The target was a HEPN domain-containing protein.

Target sequence: MRFSRVEAEYWFKQGVEDFRLAEKLLSDGRYNYSAFLTHQAAEKTLTTLIIEVLREIPPRIHNLLELGESLRKTGIDMAEVEDDLKYLNPHYLTSRYPDAANGIPTEVYSRRMAELCLQSAARVLAWAENLLEKK

Starting minibinder: MDDYEFFLNYDNEVLKELIKHLIEKYDNKELEEIIKKYVEKLKKAKDEMEKYEILEDFFWDMMELMMKLDFN

The two are predicted to dock like this:
């Protein structure tokens, strides 16, 4: 995969590494941290698209829905990943903070929850790879 | 370069490549100040999650600087 912007390349690589660490943490039973990194993988993927496809300076935010809206407003079809972004979005806070989790994050998160997060992040990555190849 | 060497021992290959790229391409005092700031923060980090959050801020500060220099 070739990038016109070196910034986009580094953010995409970091997003892929976050995804791989999420896989490892899932296998290690660290479900809340796995979920957090799936959110981060998606965030970095959307940031990559804003830099590389939209050719814009990305906003410094963690809200996946706001990042996705920036892409949608330019005509990018978000339908394939819209539900995945909605599913992943809460895990930026919920996975780390008891008030957001309504409980202890390590106790609130299950293997099933982390597996679903990983599946959602995988779809976001694959979708973005297709967009980056077509550009 | 002591601060640069700090990151060479960090277990994050993408981070190492990025720092090397920026130092080779930009002779910029602001970049050196960003690196020094985040070395000091990482030395004080309590756990792996705090280290991750500091590295996220570090990447953002570096990207914002690089875009500022390239877009303006």
């Amino acid at each position: 995969m070739r990038f016109s912007r070196v910034e986009a390349e580094y953010w995409f690589k970091q997003g892929v590494e976050d995804f791989r660490l999420a896989e490892k943490l899932l296998s290690d039973g660290r479900y809340n941290y796995s979920a957090f990194l799936t959110h981060q993988a998606a965030e970095k993927t959307l940031t990559t698209l804003i830099i590389e496809v939209l050719r814009e300076i990305p906003p410094r935010i963690h809200n996946l829905l706001e990042l996705g809206e920036s892409l949608r407003k330019t005509g990018i079809d978000m339908a394939e990943v819209e539900d995945d972004l909605k599913y992943l979005n809460p895990h930026y806070l919920t996975s780390r903070y008891p008030d957001a989790a309504n409980g202890i994050p390590t106790e609130v998160y299950s293997r099933r929850m982390a597996e679903l997060c990983l599946q959602s992040a995988a779809r976001v990555l694959a979708w973005a790879e297709n967009l980056l190849e077509k550009k | 370069m002591d601060d640069y060497e700090f990151f060479l021992n960090y277990d994050n290959e993408v981070l190492k490549e990025l720092i090397k790229h920026l130092i080779e391409k930009y002779d910029n005092k602001e970049l050196e100040e960003i690196i020094k700031k985040y070395v000091e923060k990482l030395k004080k980090a309590k756990d792996e999650m705090e280290k991750y959050e500091i590295l996220e801020d570090f990447f953002w500060d570096m990207m914002e600087l690089m875009m500022k220099l390239d877009f303006n």

All structures and binding outcomes here were predicted by computer, and none was measured.

The first design made Phe7Leu/Tyr10His/Lys25Arg in the starting binder, the initial reference. These residues, in helix 1, the following loop and helix 2, had no steady contact with the target. Computed binding stayed level, and the reference was kept. The replacements found no partners either, which probably explained the indifference.

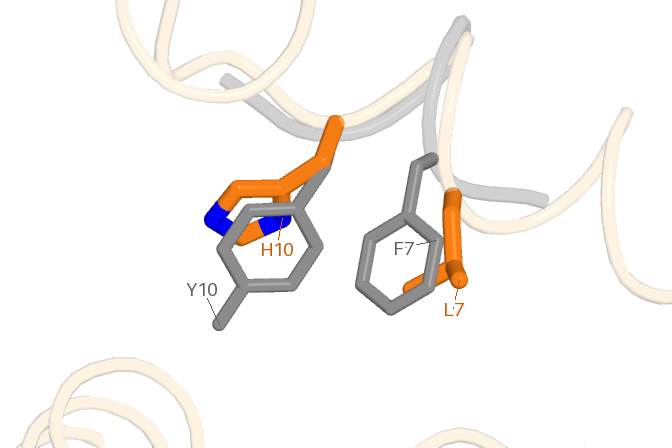
Phe7Leu and Tyr10His, with old side chains gray and new ones orange; target residues, blue in close-ups, were too distant to draw. Only one of the repeated predictions is pictured each time, with dashes for its possible hydrogen bonds; only those that persist from model to model count as bonds in the text.

Leu18Ser/Glu56Gln/Phe59Leu altered helices 2 and 4. Leu18 had rested on target Tyr10 and Phe59 on target Trp11 and Gln14, while Glu56 formed a salt bridge with target Lys44 near the like-charged Asp18. Predicted binding was about the same, so the mutations were dropped. Ser18 and Leu59 kept their predecessors' partners, and Gln56 hydrogen-bonded to Lys44. Small gains and losses may have cancelled.

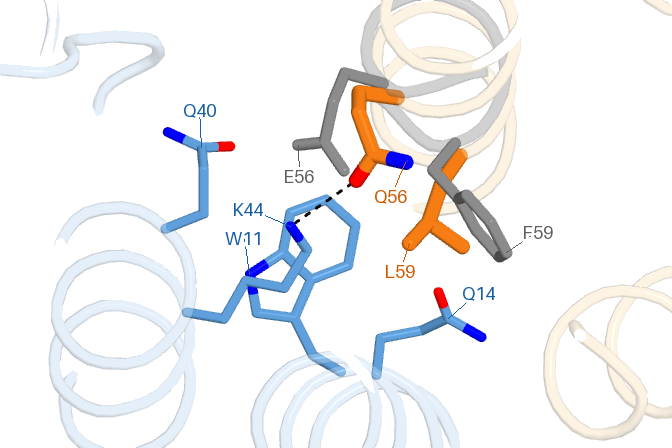
Phe59Leu and Glu56Gln with target Trp11, Gln14, Gln40 and Lys44.

Phe7Leu was then tried alone, at a helix 1 position without a steady target partner. The modelled interface neither improved nor deteriorated, and the reference stood. Leucine also stayed clear of the target, suggesting that the aromatic ring was dispensable here.

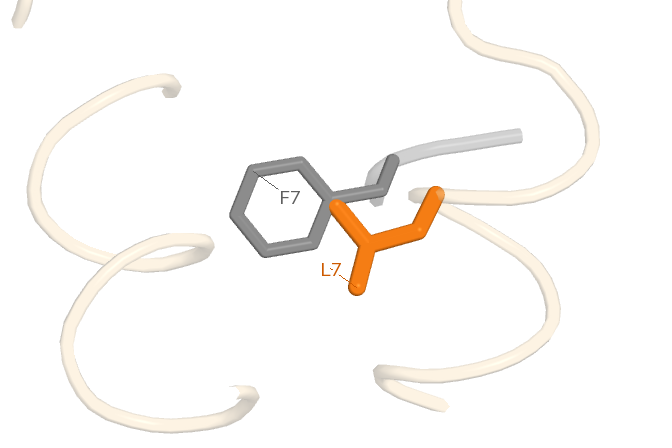
Phe7Leu, with no target residue near enough to draw.

Phe58Tyr added a hydroxyl to a helix 4 ring that did not engage the target. Computed binding was essentially unchanged, and Phe58 was retained. The tyrosine made no lasting target contact, so its hydroxyl apparently had little to contribute.

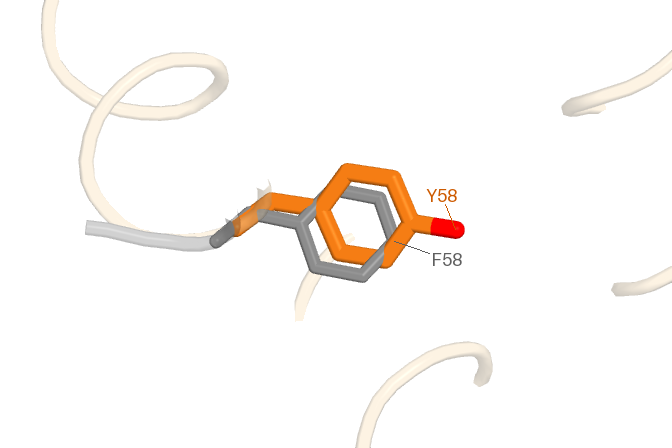
Phe58Tyr, with no target residue in drawing range.

Met49Ala/Met66His replaced two helix 4 methionines. Met49 had nestled against target Tyr33, Phe36 and Arg96, and Met66 against target Glu7. Computed binding went down, and the pair was discarded. His66 still touched Glu7 and added a hydrogen bond to it, whereas Ala49 reached nothing. Uncovering the aromatic patch was the likelier cost, although neither mutation was tested alone.

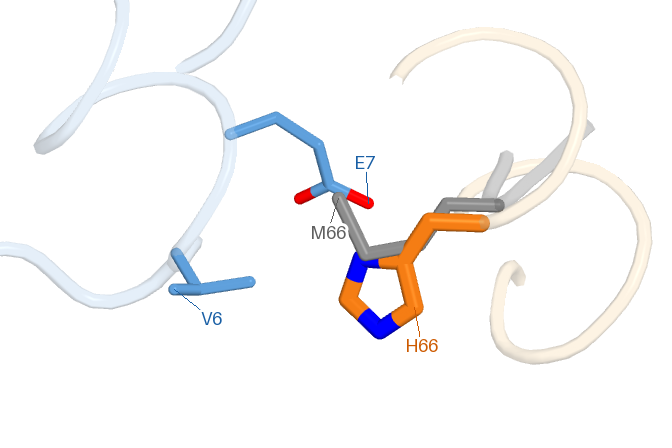
Met66His beside target Val6 and Glu7.

Leu18Lys/Glu64Asn changed the helix 2 leucine lying on target Tyr10 and a helix 4 glutamate paired with target Arg60. The modelled interface deteriorated, leaving the reference in place. Lys18 had no steady partner, Asn64 only grazed target Ile57, and binder Asp57 lost its backbone hydrogen bond with Arg60. Poorer packing, lost charge pairing or both could have been responsible.

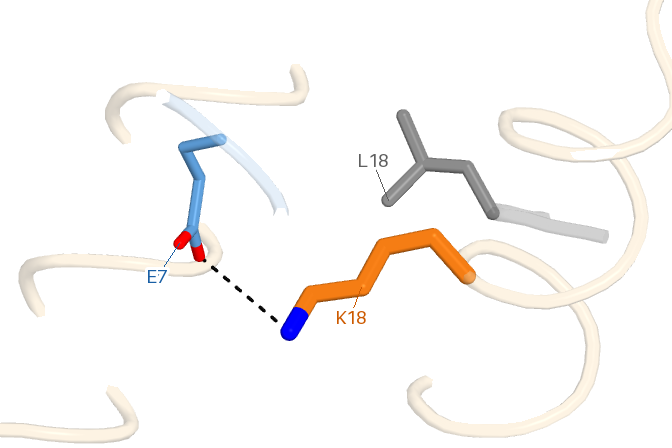
Leu18Lys near target Glu7, with the old binder laid onto the new pose.

In Tyr4Thr/Tyr10His/Glu17Ser, only helix 2 Glu17 had steady contacts beforehand: a salt bridge to target Lys13 and a backbone hydrogen bond with target Tyr10. Computed binding went up, and this design became the reference. Ser17 gave up the salt bridge but kept the backbone bond and added a hydrogen bond to the same tyrosine. Thr4 remained free, His10 brushed target Lys24, and binder Phe7 settled onto target Leu21. A small hydroxyl side chain may have suited position 17, but the credit could not be divided.

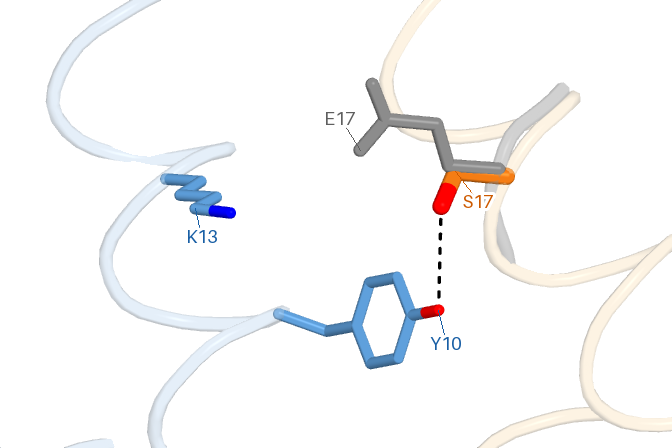
Glu17Ser with target Tyr10 and Lys13.

Met63Ile changed a helix 4 residue lodged among target Glu7, Tyr10 and Trp11. It was predicted to weaken binding and was not kept. Ile63 touched target Glu7 and Ile51 but neither aromatic residue. The shorter, branched side chain probably could not follow methionine's flexible path to those rings.

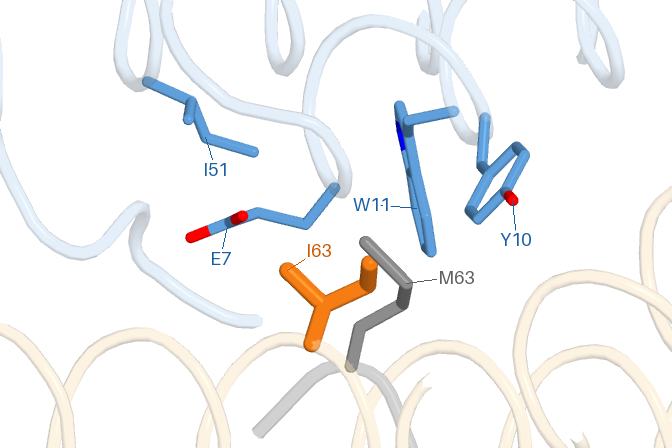
Met63Ile among target Glu7, Tyr10, Trp11 and Ile51.

Tyr38Met lay in helix 3, where the tyrosine had no stable target contact. Computed binding fell sharply, and Tyr38 stayed. Met38 made no contact either, yet binder Ser17 lost its hydrogen bonding to target Tyr10, and binder Val14 left target Gln14. Direct contacts did not explain the result; the tyrosine may have supported the binder's own fold.

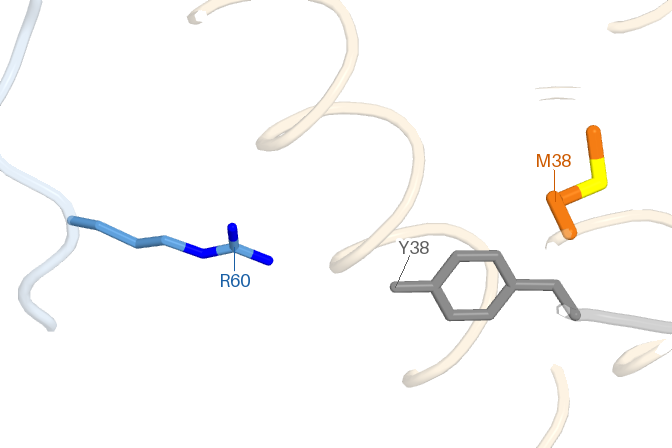
Tyr38Met with target Arg60.

Phe6Thr/Leu15Phe/Met67Lys spanned helices 1, 2 and 4. Phe6 had leaned on target Leu21 and Leu25, Leu15 had skimmed target Gln14, and Met67 had met target Glu7 and Pro58. The modelled interface deteriorated, and the design was set aside. In a shifted pose, Thr6 just reached target Lys24, Phe15 lay on target Tyr10 and Lys67 on target Ile57. Trading hydrophobic contacts for polar side chains plausibly hurt, though the bulkier Phe15 could also have displaced the binder.

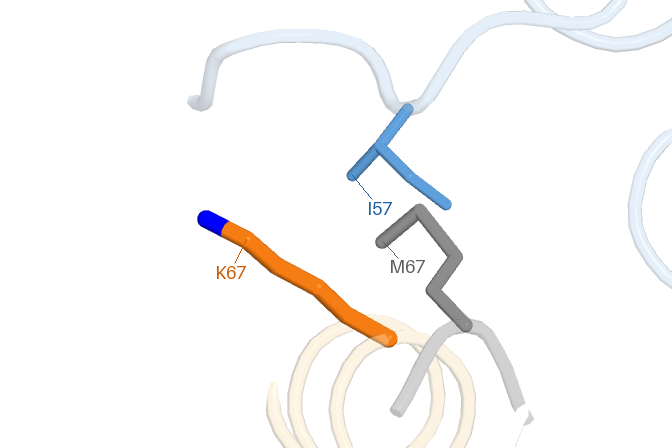
Met67Lys near target Ile57, with the old binder laid onto the new pose.

Met66Ala/Met67Leu/Asp70Ser remodelled the end of helix 4. Met66 had covered target Val6, Glu7 and Tyr10, Met67 had touched target Glu7 and Pro58, and Asp70 sat near the negative charge of Glu7. Computed binding went down, so the reference held. Ala66 retained only Glu7, Leu67 met Glu7 and target Ile51, and Ser70 hydrogen-bonded to target Arg5. Lost methionine packing seemed to outweigh any relief of repulsion.

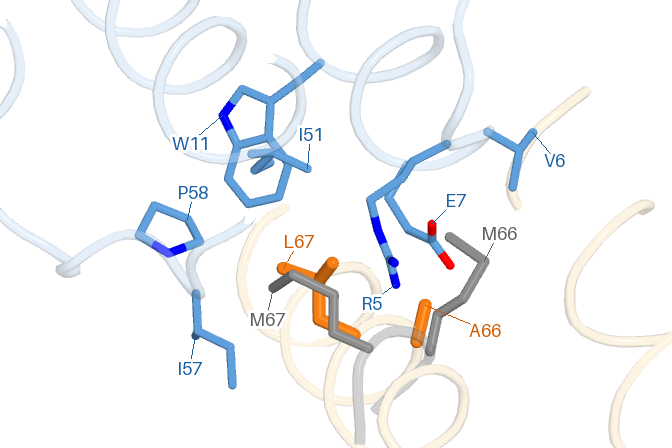
Met67Leu and Met66Ala with target Arg5, Val6, Glu7, Trp11, Ile51, Ile57 and Pro58.

Phe7Val/Trp60Tyr exchanged two aromatics: Phe7 in helix 1 had contacted target Leu21, and Trp60 in helix 4 had lain against target Trp11, Pro58 and Arg60. The modelled interface improved, and both mutations entered the reference. Tyr60 kept Trp11 and Arg60 and hydrogen-bonded to target Glu43, while Val7 had no steady partner. Binder Tyr52 also traded target Asp18, Leu37 and Gln40 for Leu21 and Leu25. The new bond to a carboxylate was a plausible source of the gain, though it was not isolated.

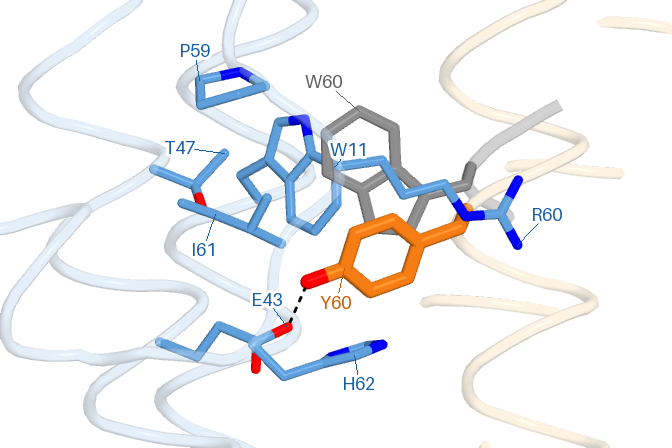
Trp60Tyr with nearby target residues, including Trp11, Glu43, Arg60 and His62.

His21Leu/Met63Asp replaced a helix 2 histidine resting on target Tyr10 and the methionine against target Glu7, Tyr10 and Trp11. Computed binding dropped steeply, and the design was rejected. The binder could not be placed with confidence, so its contacts were unknown. A carboxylate among aromatic rings and beside Glu7 was probably costly, although His21Leu may have contributed.

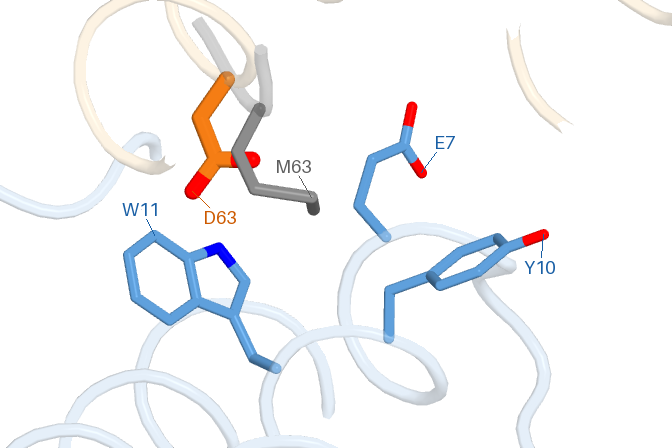
Met63Asp with target Glu7, Tyr10 and Trp11, the variant laid onto the earlier design's pose.

Phe6Pro changed a helix 1 residue that had no consistent target contact in this reference. It was predicted to weaken binding, and Phe6 remained. Pro6 touched target Leu25, Arg30 and Tyr33, but the pose moved: binder Val14 left target Gln14 and Glu17, and binder His21 left target Tyr10. Proline, lacking a backbone amide hydrogen, may have distorted helix 1 and unseated helix 2.

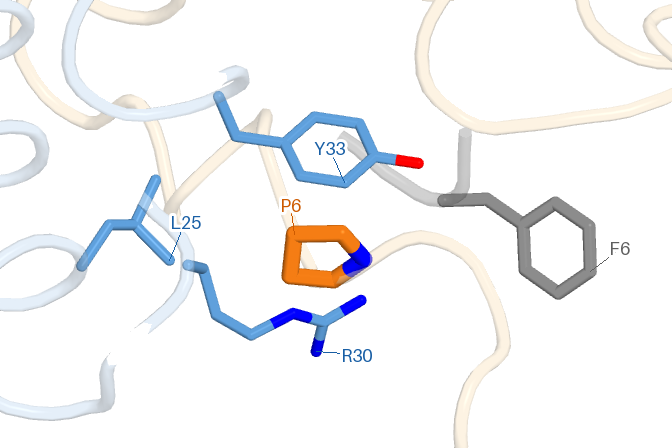
Phe6Pro with target Leu25, Arg30 and Tyr33, the old binder laid onto the new pose.

Glu56Gln removed the charge from a helix 4 residue that touched target Gln40 and formed a salt bridge with target Lys44, close to target Asp18. Computed binding went up, making this the reference. Gln56 hydrogen-bonded to Lys44 and fitted against target Phe36 and Gln40. The amide probably preserved a polar link while escaping repulsion from Asp18. In its earlier appearance, the accompanying Leu18Ser/Phe59Leu or the different background may have hidden that benefit.

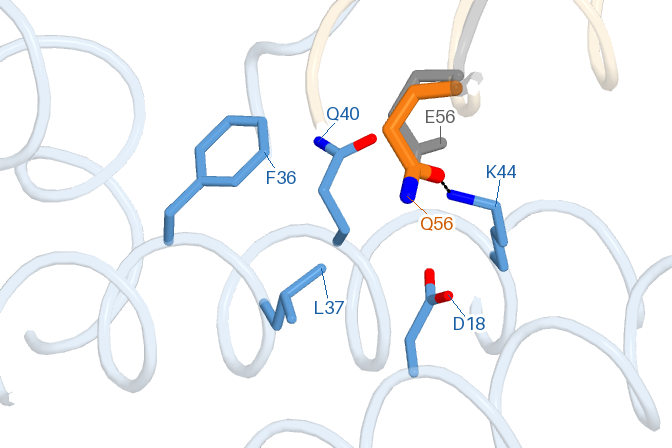
Glu56Gln with target Asp18, Phe36, Leu37, Gln40 and Lys44.

Thr4Asn/Asn12Asp/Phe59Met changed an unengaged helix 1 threonine, a loop asparagine that grazed target Glu17, and the helix 4 ring set against target Tyr10, Trp11, Gln14 and Lys44. The modelled interface deteriorated badly, and the reference was retained. The pose shifted, Asn4 and Asp12 had no steady partners, and Met59 kept only Tyr10 and Trp11. Since leucine had been tolerated at position 59 in another combination, repulsion between Asp12 and target Glu17 may have mattered alongside the lost ring.

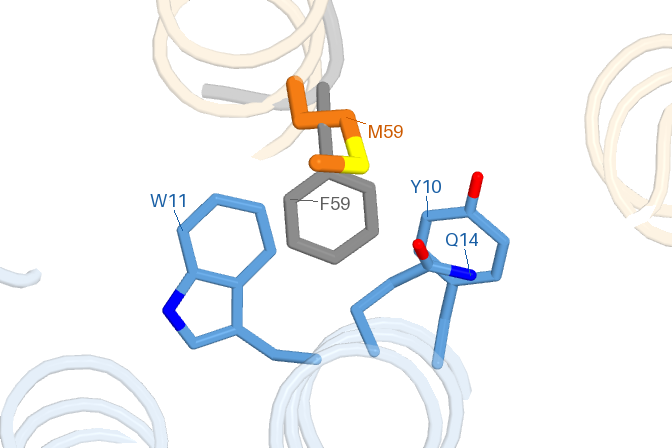
Phe59Met with target Tyr10, Trp11 and Gln14, the old binder laid onto the new pose.

The best design carried Tyr4Thr/Phe7Val/Tyr10His/Glu17Ser/Glu56Gln/Trp60Tyr. Its predicted binding was far better than that of the starting binder, and its interface was modelled with confidence.

Final sequence: MDDTEFVLNHDNEVLKSLIKHLIEKYDNKELEEIIKKYVEKLKKAKDEMEKYEILQDFFYDMMELMMKLDFN

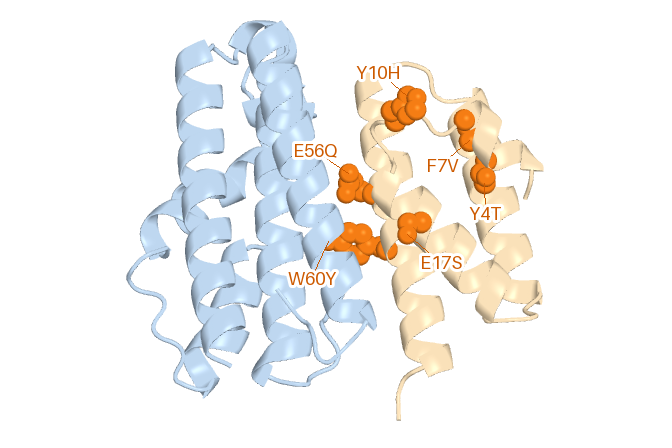
The final complex, with the target pale blue, the binder pale orange and side chains that differ from the start as orange spheres.

The predictions favored an interface carried by binder helix 4, supported by Val14, Leu18 and His21 in helix 2. Long, flexible hydrophobic side chains suited the target's aromatic patches: Met63 against Tyr10 and Trp11 and, on evidence from combined mutations, Met49 against Tyr33 and Phe36. Binder Met66 and Met67 extended the packing around target Glu7, while binder Tyr52 and Phe59 supplied aromatic surface.

Among polar contacts, the predictions favored a neutral amide at binder position 56, near target Asp18 and Lys44. Less certainly, they favored tyrosine at 60 for target Glu43 and serine at 17 for target Tyr10. Acidic side chains at binder positions 57, 61 and 64 complemented target Arg60, and those at 48 and 53 paired with target Arg30 and Arg96. The predictions argued against shortening the interface methionines, placing acids beside target carboxylates, putting proline at binder position 6, or replacing binder Tyr38 with methionine, despite its lack of a steady target contact.